# Editing an antibody against a bacterial SnoaL-like polyketide cyclase

The site on this bacterial SnoaL-like polyketide cyclase poses a problem of mixed charge. A helix and its neighbouring loops present acidic and basic side chains close together, with small nonpolar patches between them. A binder, here an antibody Fv, has to compensate for the water it displaces from these groups.

Target sequence: MTNKELIKSFFYEGYGNKNYNFVLEHVAKDYVDHSPAGARSNEDAVGILKCVSNMFEGMNVEIMDIFEENGMVATRVKYDAIHAGECMGIQATGRHITFEALENFKIENGKIVESWGYWPNKEIEQLLQL

Starting Fv: VH: QVQLQESGPGLVKPSETLSLTCTVSGFTNGFYFYHWVRQAPGKGLEWLGVIWQDGDAIYNTPFTSRLTISVDTSKNQFSLKLSSVTAADTAVYYCARRAVGGDFHWGQGTLVTVSS VL: EIVLTQSPDFQSVTPKEKVTITCRASQSIRSNLHWYQQKPDQSPKLLIKHASTLESGIPSRFSGSGSGTDFTLTINSLEAEDAATYYCQQRYDYPYTFGQGTKLEIK

Here is the predicted structure of the unmutated complex.
Amino acid sequence: MTNKELIKSFFYEGYGNKNYNFVLEHVAKDYVDHSPAGARSNEDAVGILKCVSNMFEGMNVEIMDIFEENGMVATRVKYDAIHAGECMGIQATGRHITFEALENFKIENGKIVESWGYWPNKEIEQLLQL
Amino acid sequence: QVQLQESGPGLVKPSETLSLTCTVSGFTNGFYFYHWVRQAPGKGLEWLGVIWQDGDAIYNTPFTSRLTISVDTSKNQFSLKLSSVTAADTAVYYCARRAVGGDFHWGQGTLVTVSS
Amino acid sequence: EIVLTQSPDFQSVTPKEKVTITCRASQSIRSNLHWYQQKPDQSPKLLIKHASTLESGIPSRFSGSGSGTDFTLTINSLEAEDAATYYCQQRYDYPYTFGQGTKLEIK
């Protein structure tokens, strides 16, 4: 599996398929997430994905751009889901929302070891308040 | 400031069920991992298990048949039940909680004595 | 199950001296090793996280090193308040495990 294929599979399995065993196997146990969520293990990564699954139902993830150099994979990802649980203090609205995010992944020996990910939280909050 | 406090009976009879509750105070958002650790008098620390906020529980191998950990996020509480106790289960029981990306906050511990 | 073996079990130490405590894991845990201090009738207090990162509020005389299977907690210039029991903990794999403890006493 190439590094790009690993990252595509991470988005599909983790967000789309809720296959948390895939995440535990392919994210390092000492994984470092440099995003505000701040995960420090593959267990933390699953915890974040479970939070997302509680906020959003029917999540579809489409990779819009993907590039690799020297074990770093950079992505632009489109998310499409239904607001089905409390998010940013806003109770479920049932609204269909779409947004894009940027995330870079460092990969060593077939495992994600670090990431830098930024969701457009202010824009998401505004979409939920419409 | 997050604080954890263990509560429950300090004395439990042999063969009965040890039951403890940990109450978390202080407002926090996030995904949490809820742990129980115990320490027999004069002995080291022993990890009992964890429950993930969504109810997935993992128990240390010696306890899989006797231990149940549960969580009630609406009450900010999690609990431990240990069935069929013996004198070997006499210990200080600590609850602990860890956030995604964070470290543990520990309760002060509560001594539970198993005695006739 | 990952077994952590600490050495020594007990050490009587002189103030101002350097103290070294070791923790050996039965398999590689990379840097997923954490050090705690426990004083009588208190809950464990985190000192070092991820092998070498000093926890906020912990004196700089404490340091940690190592990766893989061999880890060291060092106290440079021991203070009287450092008399306690020290535990290593791994969070690499379930079940989480602790070392058996190292008790430090002041001479």

The structures, and every verdict on binding, are computed rather than measured. Numbering runs sequentially along each chain, and antibody residues are marked heavy or light.

At the start, heavy Phe31, Trp52, Asp54 and Asp56 surround target Lys50 on the helix, while CDR-H3 meets target Glu43, Asp44 and Ile48. The light chain also reaches Glu43 and covers the target's loop residues Lys29, Asp30 and Arg40. This design is the current lead until a candidate improves on it.

## 1. Light Tyr92 and Asp93

With glycine in place of both light Tyr92 and light Asp93, the candidate is predicted to bind more weakly. In CDR-L3, the tyrosine rests against target Lys29 and makes a backbone hydrogen bond to it, while the aspartate supplies a salt bridge. The glycines only graze the target and may also loosen the loop. The starting design stays.

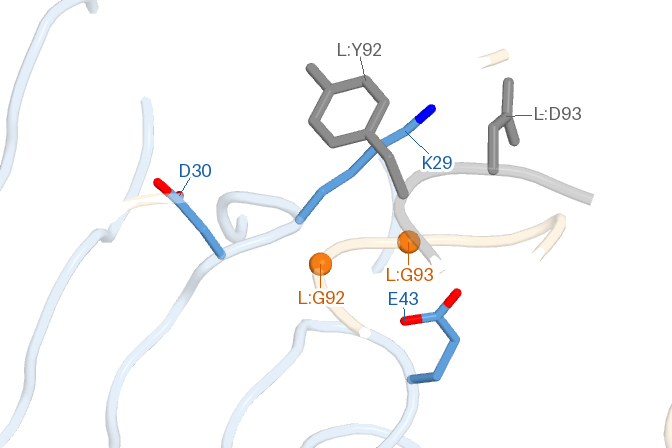
Glycines in place of light Tyr92 and Asp93, with old side chains gray, new residues orange, and target Lys29, Asp30 and Glu43 blue. Throughout, dashed lines are the polar contacts of just the one model drawn; a bond that most other predictions lack is treated as absent in the text.

## 2. Light Ser31

Lysine in place of light Ser31 leaves predicted binding about the same. Neither residue makes lasting contact with the target from this CDR-L1 position, so the added charge apparently finds no partner. Elsewhere, heavy Arg98 loses its salt bridge to target Glu43. The edit is set aside.

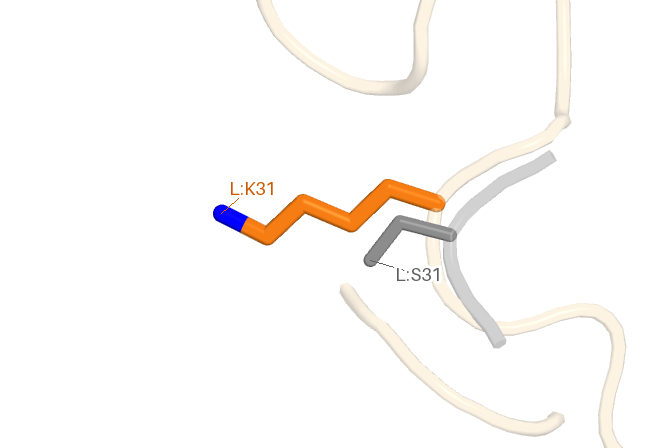
Lysine in place of light Ser31, with no target residue near enough to draw.

## 3. Light Ile29 and Tyr94

This candidate carries valine in place of light Ile29 and histidine in place of light Tyr94, and is predicted to bind more tightly. Light position 29, in CDR-L1, has no stable target contact before or after. In CDR-L3, histidine lies against target Glu43 and hydrogen-bonds to it, as tyrosine does. Glu43 actually loses its salt bridge with heavy Arg98 and its hydrogen bond with light Tyr96, so the contacts do not explain the gain. Both edits enter the current lead.

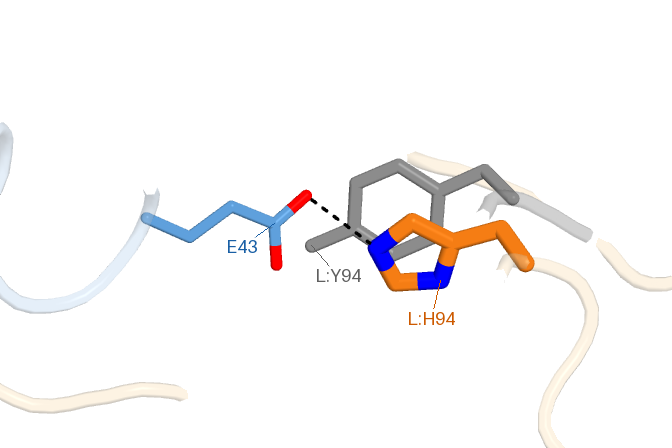
Histidine in place of light Tyr94, beside target Glu43.

## 4. Heavy Phe31 and Gly101

Tyrosine in place of heavy Phe31 and phenylalanine in place of heavy Gly101 give a candidate predicted to bind far more weakly. In the current lead, the CDR-H1 phenylalanine covers target Gly47 and Lys50, and the CDR-H3 glycine makes a backbone hydrogen bond to target Asp44. The candidate cannot be placed reliably on the target, so its contacts are unknown. A ring replacing glycine could crowd the helix, but either edit may be responsible. Neither is kept.

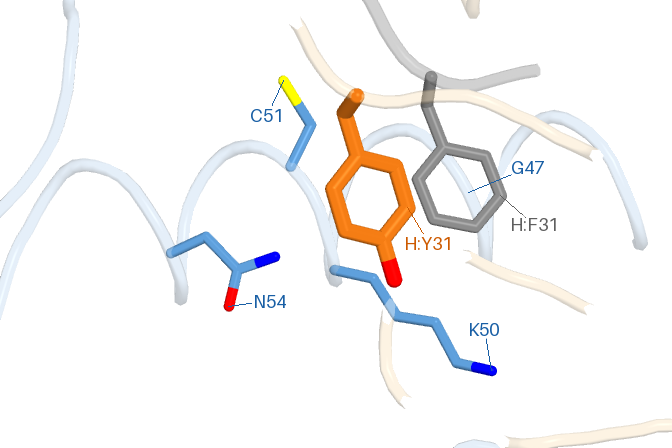
Tyrosine in place of heavy Phe31, with target Gly47, Lys50, Cys51 and Asn54.

## 5. Heavy Trp52 and light His94

With phenylalanine in place of both heavy Trp52 and light His94, the Fv is predicted to bind much more weakly. The smaller ring in CDR-H2 still meets target Val46 and Lys50 but no longer reaches Glu43. Light Phe94 touches that glutamate without being able to hydrogen-bond to it, plausibly a poor setting for a carboxylate. Light His50 also loses its hold on target Arg40. Heavy Arg98 and light Tyr96 regain their bonds to target Glu43, apparently without compensating. The current lead stands.

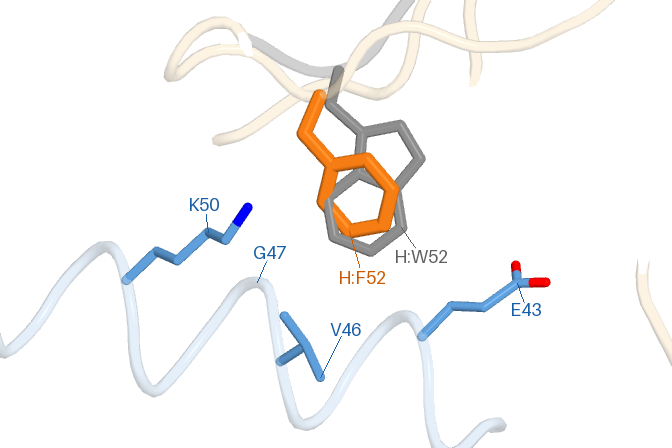
Phenylalanine in place of heavy Trp52, with target Glu43, Val46, Gly47 and Lys50.

## 6. Heavy Trp52

Aspartate in place of heavy Trp52 yields a candidate predicted to bind more tightly. The indole's contact with target Glu43, Val46 and Lys50 gives way to a salt bridge with Lys50. Heavy Asp54 trades its own bridge to that lysine for a hydrogen bond to target Asn54. Heavy Phe31 now reaches target Cys51, and light Tyr96 again bonds to target Glu43. Matching the lysine's charge seems worth more here than aromatic bulk. This becomes the current lead.

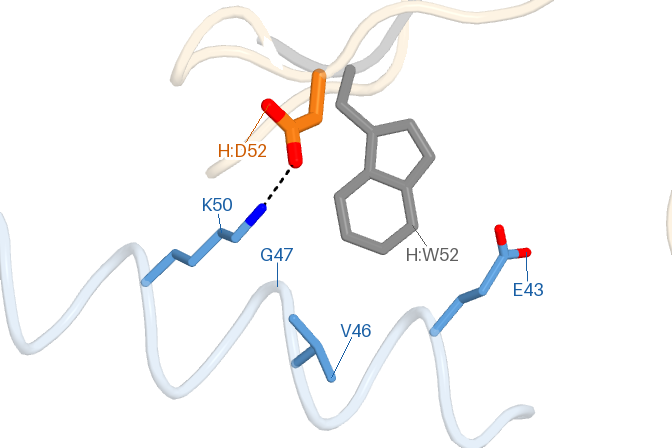
Aspartate in place of heavy Trp52, with target Glu43, Val46, Gly47 and Lys50.

## 7. Light Asp93 and His94

Serine goes in place of light Asp93 and phenylalanine in place of light His94, and the result is predicted to bind more weakly. The salt bridge to target Lys29 dwindles to a faint touch, and phenylalanine sits against target Glu43 without histidine's hydrogen bond. Light His50 also stops resting on target Arg40. Lost polar pairing is a likely cause, though the share of each edit is unclear. Both are dropped.

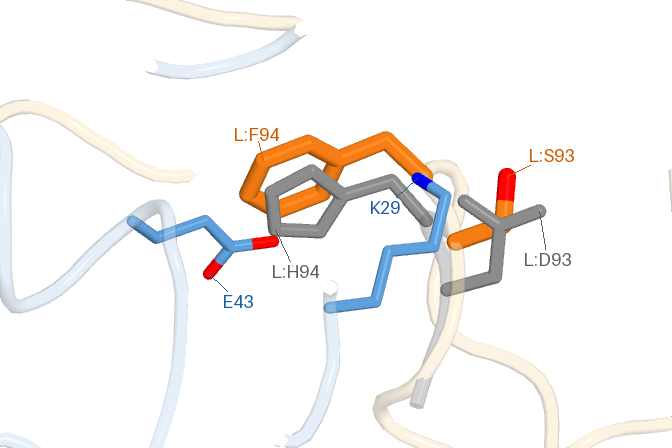
Serine in place of light Asp93 and phenylalanine in place of light His94, with target Lys29 and Glu43.

## 8. Light Ser31

Lysine in place of light Ser31, now on the updated lead, is predicted to bind about as tightly. Again neither side chain settles on a target residue, although light His50 loses its packing against target Arg40. Serine is retained.

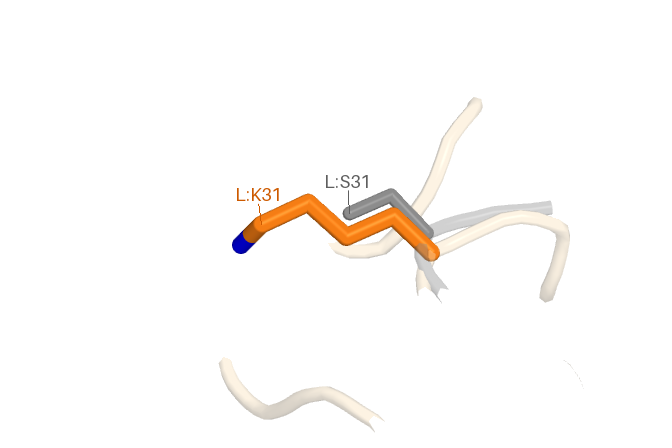
Lysine in place of light Ser31, with no target residue within drawing distance.

## 9. Heavy Arg98 and Val100

The candidate with alanine in place of heavy Arg98 and glutamate in place of heavy Val100 is predicted to bind far more weakly. In the current lead's CDR-H3, the arginine pairs with target Asp44 and the valine nestles among target Ala39, Asp44, Gly47 and Ile48. No dependable arrangement emerges for the edited complex. Removing a positive charge while adding a negative one near Asp44, on a partly nonpolar patch, would plausibly be costly. Neither edit goes forward.

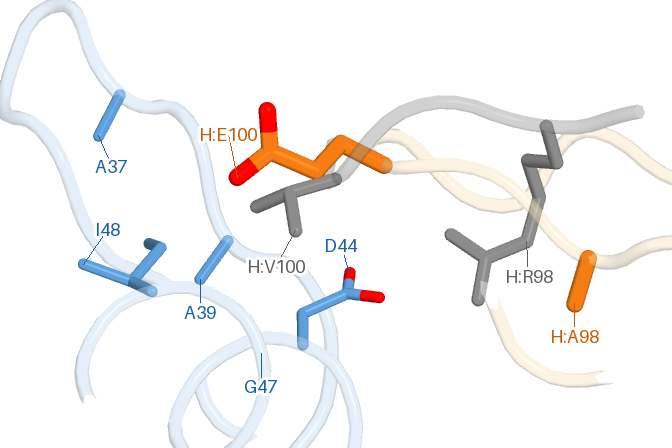
Alanine in place of heavy Arg98 and glutamate in place of heavy Val100, with target Ala37, Ala39, Asp44, Gly47 and Ile48.

## 10. Heavy Asp52 and light Asp93

With phenylalanine in place of heavy Asp52 and serine in place of light Asp93, the antibody is predicted to bind much more weakly. The aspartates' salt bridges, to target Lys50 and Lys29 respectively, disappear. The ring leans on target Glu43 and Lys50, while serine scarcely reaches Lys29. Heavy Asp54 switches back from target Asn54 to Lys50, and heavy Val100 loses target Gly47. Reversing the arrangement of candidate 6 probably contributes to the loss. The current lead is unchanged.

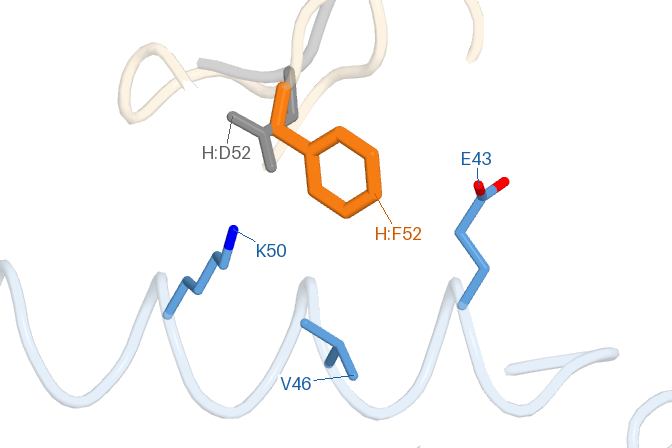
Phenylalanine in place of heavy Asp52, with target Glu43, Val46 and Lys50.

## 11. Light Asn32 and Tyr96

Methionine in place of light Asn32 and tryptophan in place of light Tyr96 produce a candidate predicted to bind more tightly. Where asparagine has no consistent contact, methionine extends from CDR-L1 to lie along target Lys29 and Asp30. In CDR-L3, tryptophan gives up tyrosine's hydrogen bond to target Glu43 and only brushes it. The new packing could explain the gain, but neither edit is tested alone. Both join the current lead.

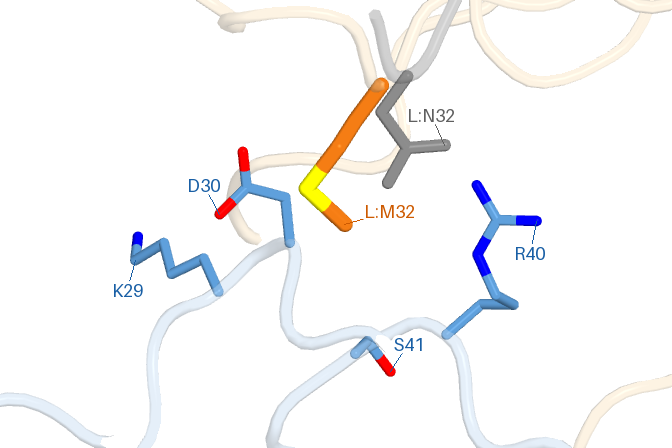
Methionine in place of light Asn32, with target Lys29, Asp30, Arg40 and Ser41.

## 12. Light Arg30

Predicted binding is essentially unchanged with lysine in place of light Arg30. Both side chains lie against target Asp30 and form a salt bridge with it, suggesting that this CDR-L1 position accepts either long, positive residue. Arginine stays.

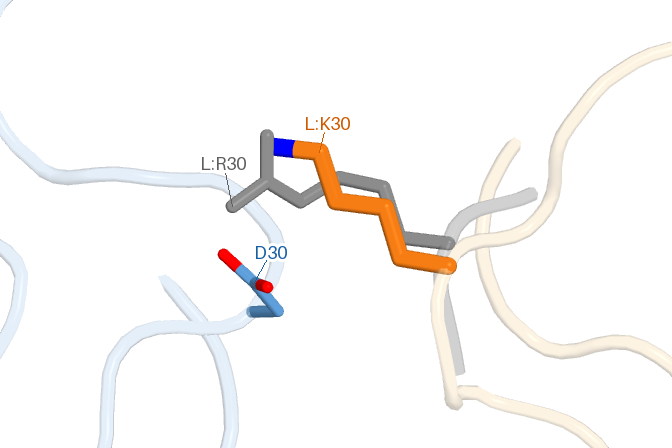
Lysine in place of light Arg30, beside target Asp30.

## 13. Light Trp96

Given arginine in place of light Trp96, the Fv is predicted to bind about as tightly as the current lead. A marginal contact with target Glu43 becomes a salt bridge, while light His50 loses its hydrogen bond to target Arg40. That loss, or the cost of stripping water from arginine, may cancel the benefit. Tryptophan remains.

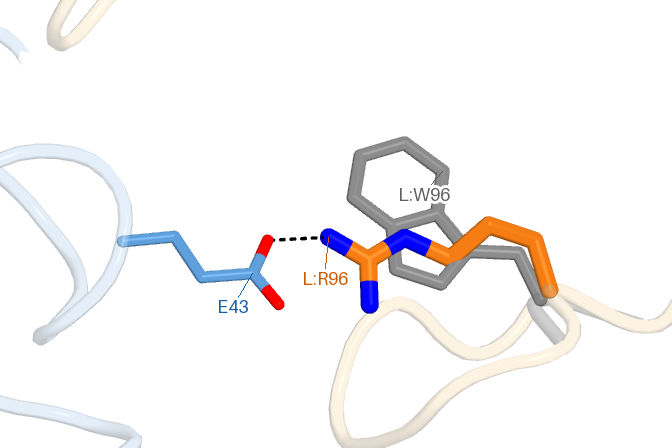
Arginine in place of light Trp96, beside target Glu43.

## 14. Heavy Ala57 and light Ser52

Proline in place of heavy Ala57, together with threonine in place of light Ser52, makes no clear difference to predicted binding. These positions, in CDR-H2 and CDR-L2, form no persistent target contact in either version, which probably accounts for their tolerance. The edits are not carried forward.

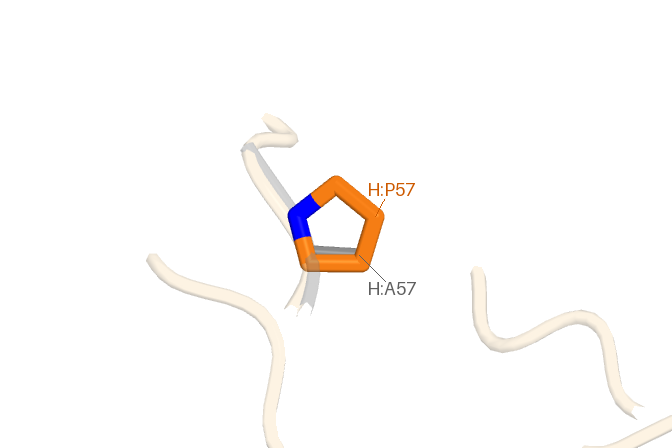
Proline in place of heavy Ala57, with no target residue close enough to show.

## 15. Light Asp93

A candidate with glutamine in place of light Asp93 is predicted to bind about equally well. The salt bridge to target Lys29 is lost, leaving only a glancing contact. The bridge therefore seems dispensable in this setting, which cautions against blaming it alone for candidates 1, 7 and 10. The current lead keeps aspartate.

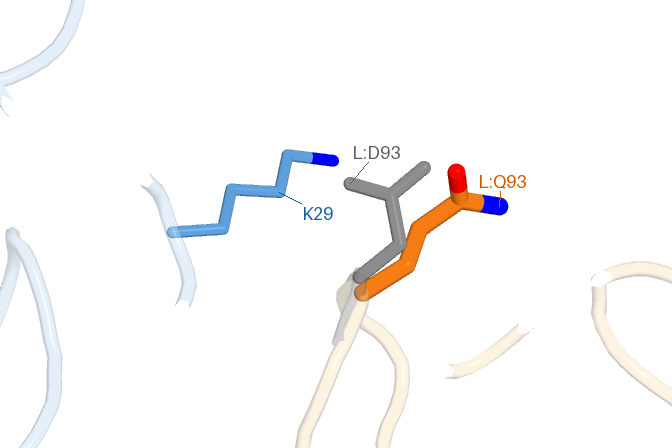
Glutamine in place of light Asp93, beside target Lys29.

## 16. Light Met32 and Asp93

With phenylalanine in place of light Met32 and glutamate in place of light Asp93, the candidate is predicted to bind far more weakly. The direct contacts look preserved: the ring meets target Lys29 and Asp30, and glutamate bridges to Lys29. However, light Arg30 no longer lies against target Asp30, and light His50 loses both its packing and its hydrogen bond with target Arg40. A rigid ring may displace neighbours that flexible methionine accommodates, though the longer acid could contribute. Both edits are discarded.

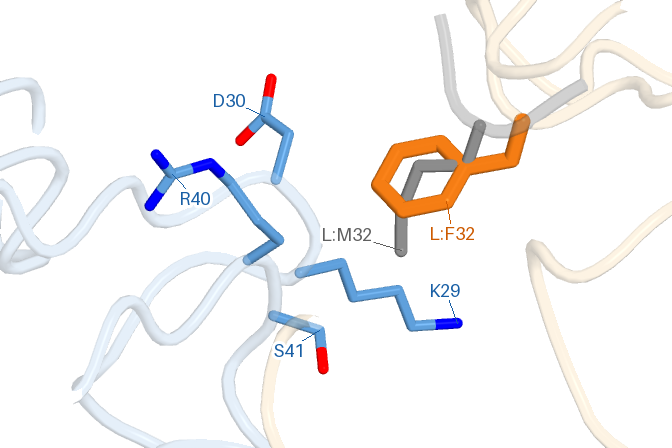
Phenylalanine in place of light Met32, with target Lys29, Asp30, Arg40 and Ser41.

## 17. Heavy Asp56 and light Arg30

Glutamate in place of heavy Asp56 and tyrosine in place of light Arg30 give an Fv predicted to bind more weakly. Their respective salt bridges, to target Lys50 and Asp30, fade to slight contacts. Glutamate keeps the charge but may have an unsuitable reach, while tyrosine has no positive charge to offer. Either loss could matter, and neither edit is adopted.

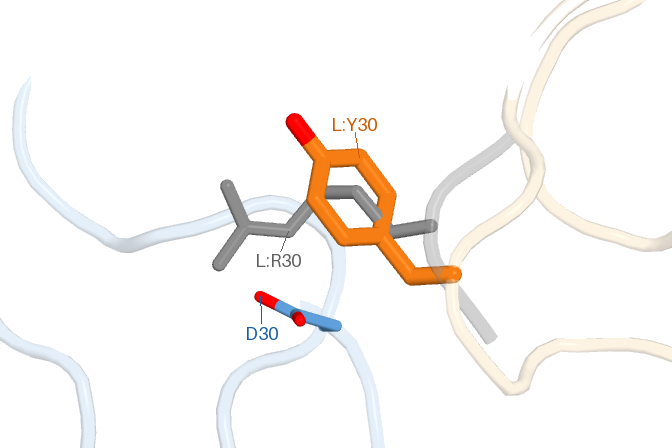
Tyrosine in place of light Arg30, beside target Asp30.

## The final design and what the target wants

The best design overall is candidate 11, which has a confidently modelled interface and is predicted to bind far more tightly than the start. It carries heavy Asp52 and light Val29, Met32, His94 and Trp96.

Final Fv: VH: QVQLQESGPGLVKPSETLSLTCTVSGFTNGFYFYHWVRQAPGKGLEWLGVIDQDGDAIYNTPFTSRLTISVDTSKNQFSLKLSSVTAADTAVYYCARRAVGGDFHWGQGTLVTVSS VL: EIVLTQSPDFQSVTPKEKVTITCRASQSVRSMLHWYQQKPDQSPKLLIKHASTLESGIPSRFSGSGSGTDFTLTINSLEAEDAATYYCQQRYDHPWTFGQGTKLEIK

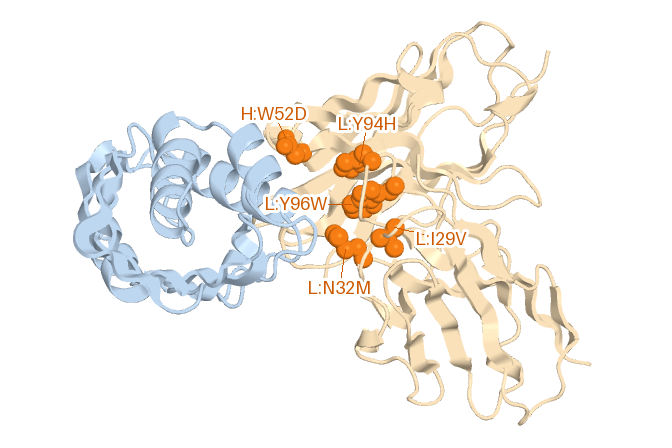
The final complex, with the target pale blue, the binder pale orange, and side chains that differ from the start as orange spheres.

Along the helix, the predictions favor short acidic side chains around target Lys50. Heavy Asp52 and Asp56 pair with it, while heavy Asp54 bonds to target Asn54. Of these, Asp52 has the clearest support, as the only single edit to improve predicted binding. The predictions also favor keeping heavy Phe31 and Val100 on the nonpolar surface around target Gly47, with positive heavy Arg98 and small heavy Gly101 at target Asp44, although these are tested only in pairs.

On the light chain, they favor arginine or lysine at position 30 for target Asp30, flexible Met32 and aromatic Tyr92 against target Lys29, and a hydrogen-bonding residue such as His94 at target Glu43. Light His50 covers target Arg40. Light positions 93 and 96 allow some choice, accepting glutamine and arginine respectively.

The changes to avoid, as far as paired edits can show, are added bulk or negative charge in CDR-H3, glycines at light 92 and 93, and phenylalanine at heavy 52, light 32 or light 94. A salt bridge gained or lost does not always move predicted binding, so each charge is best judged together with what happens to the contacts around it.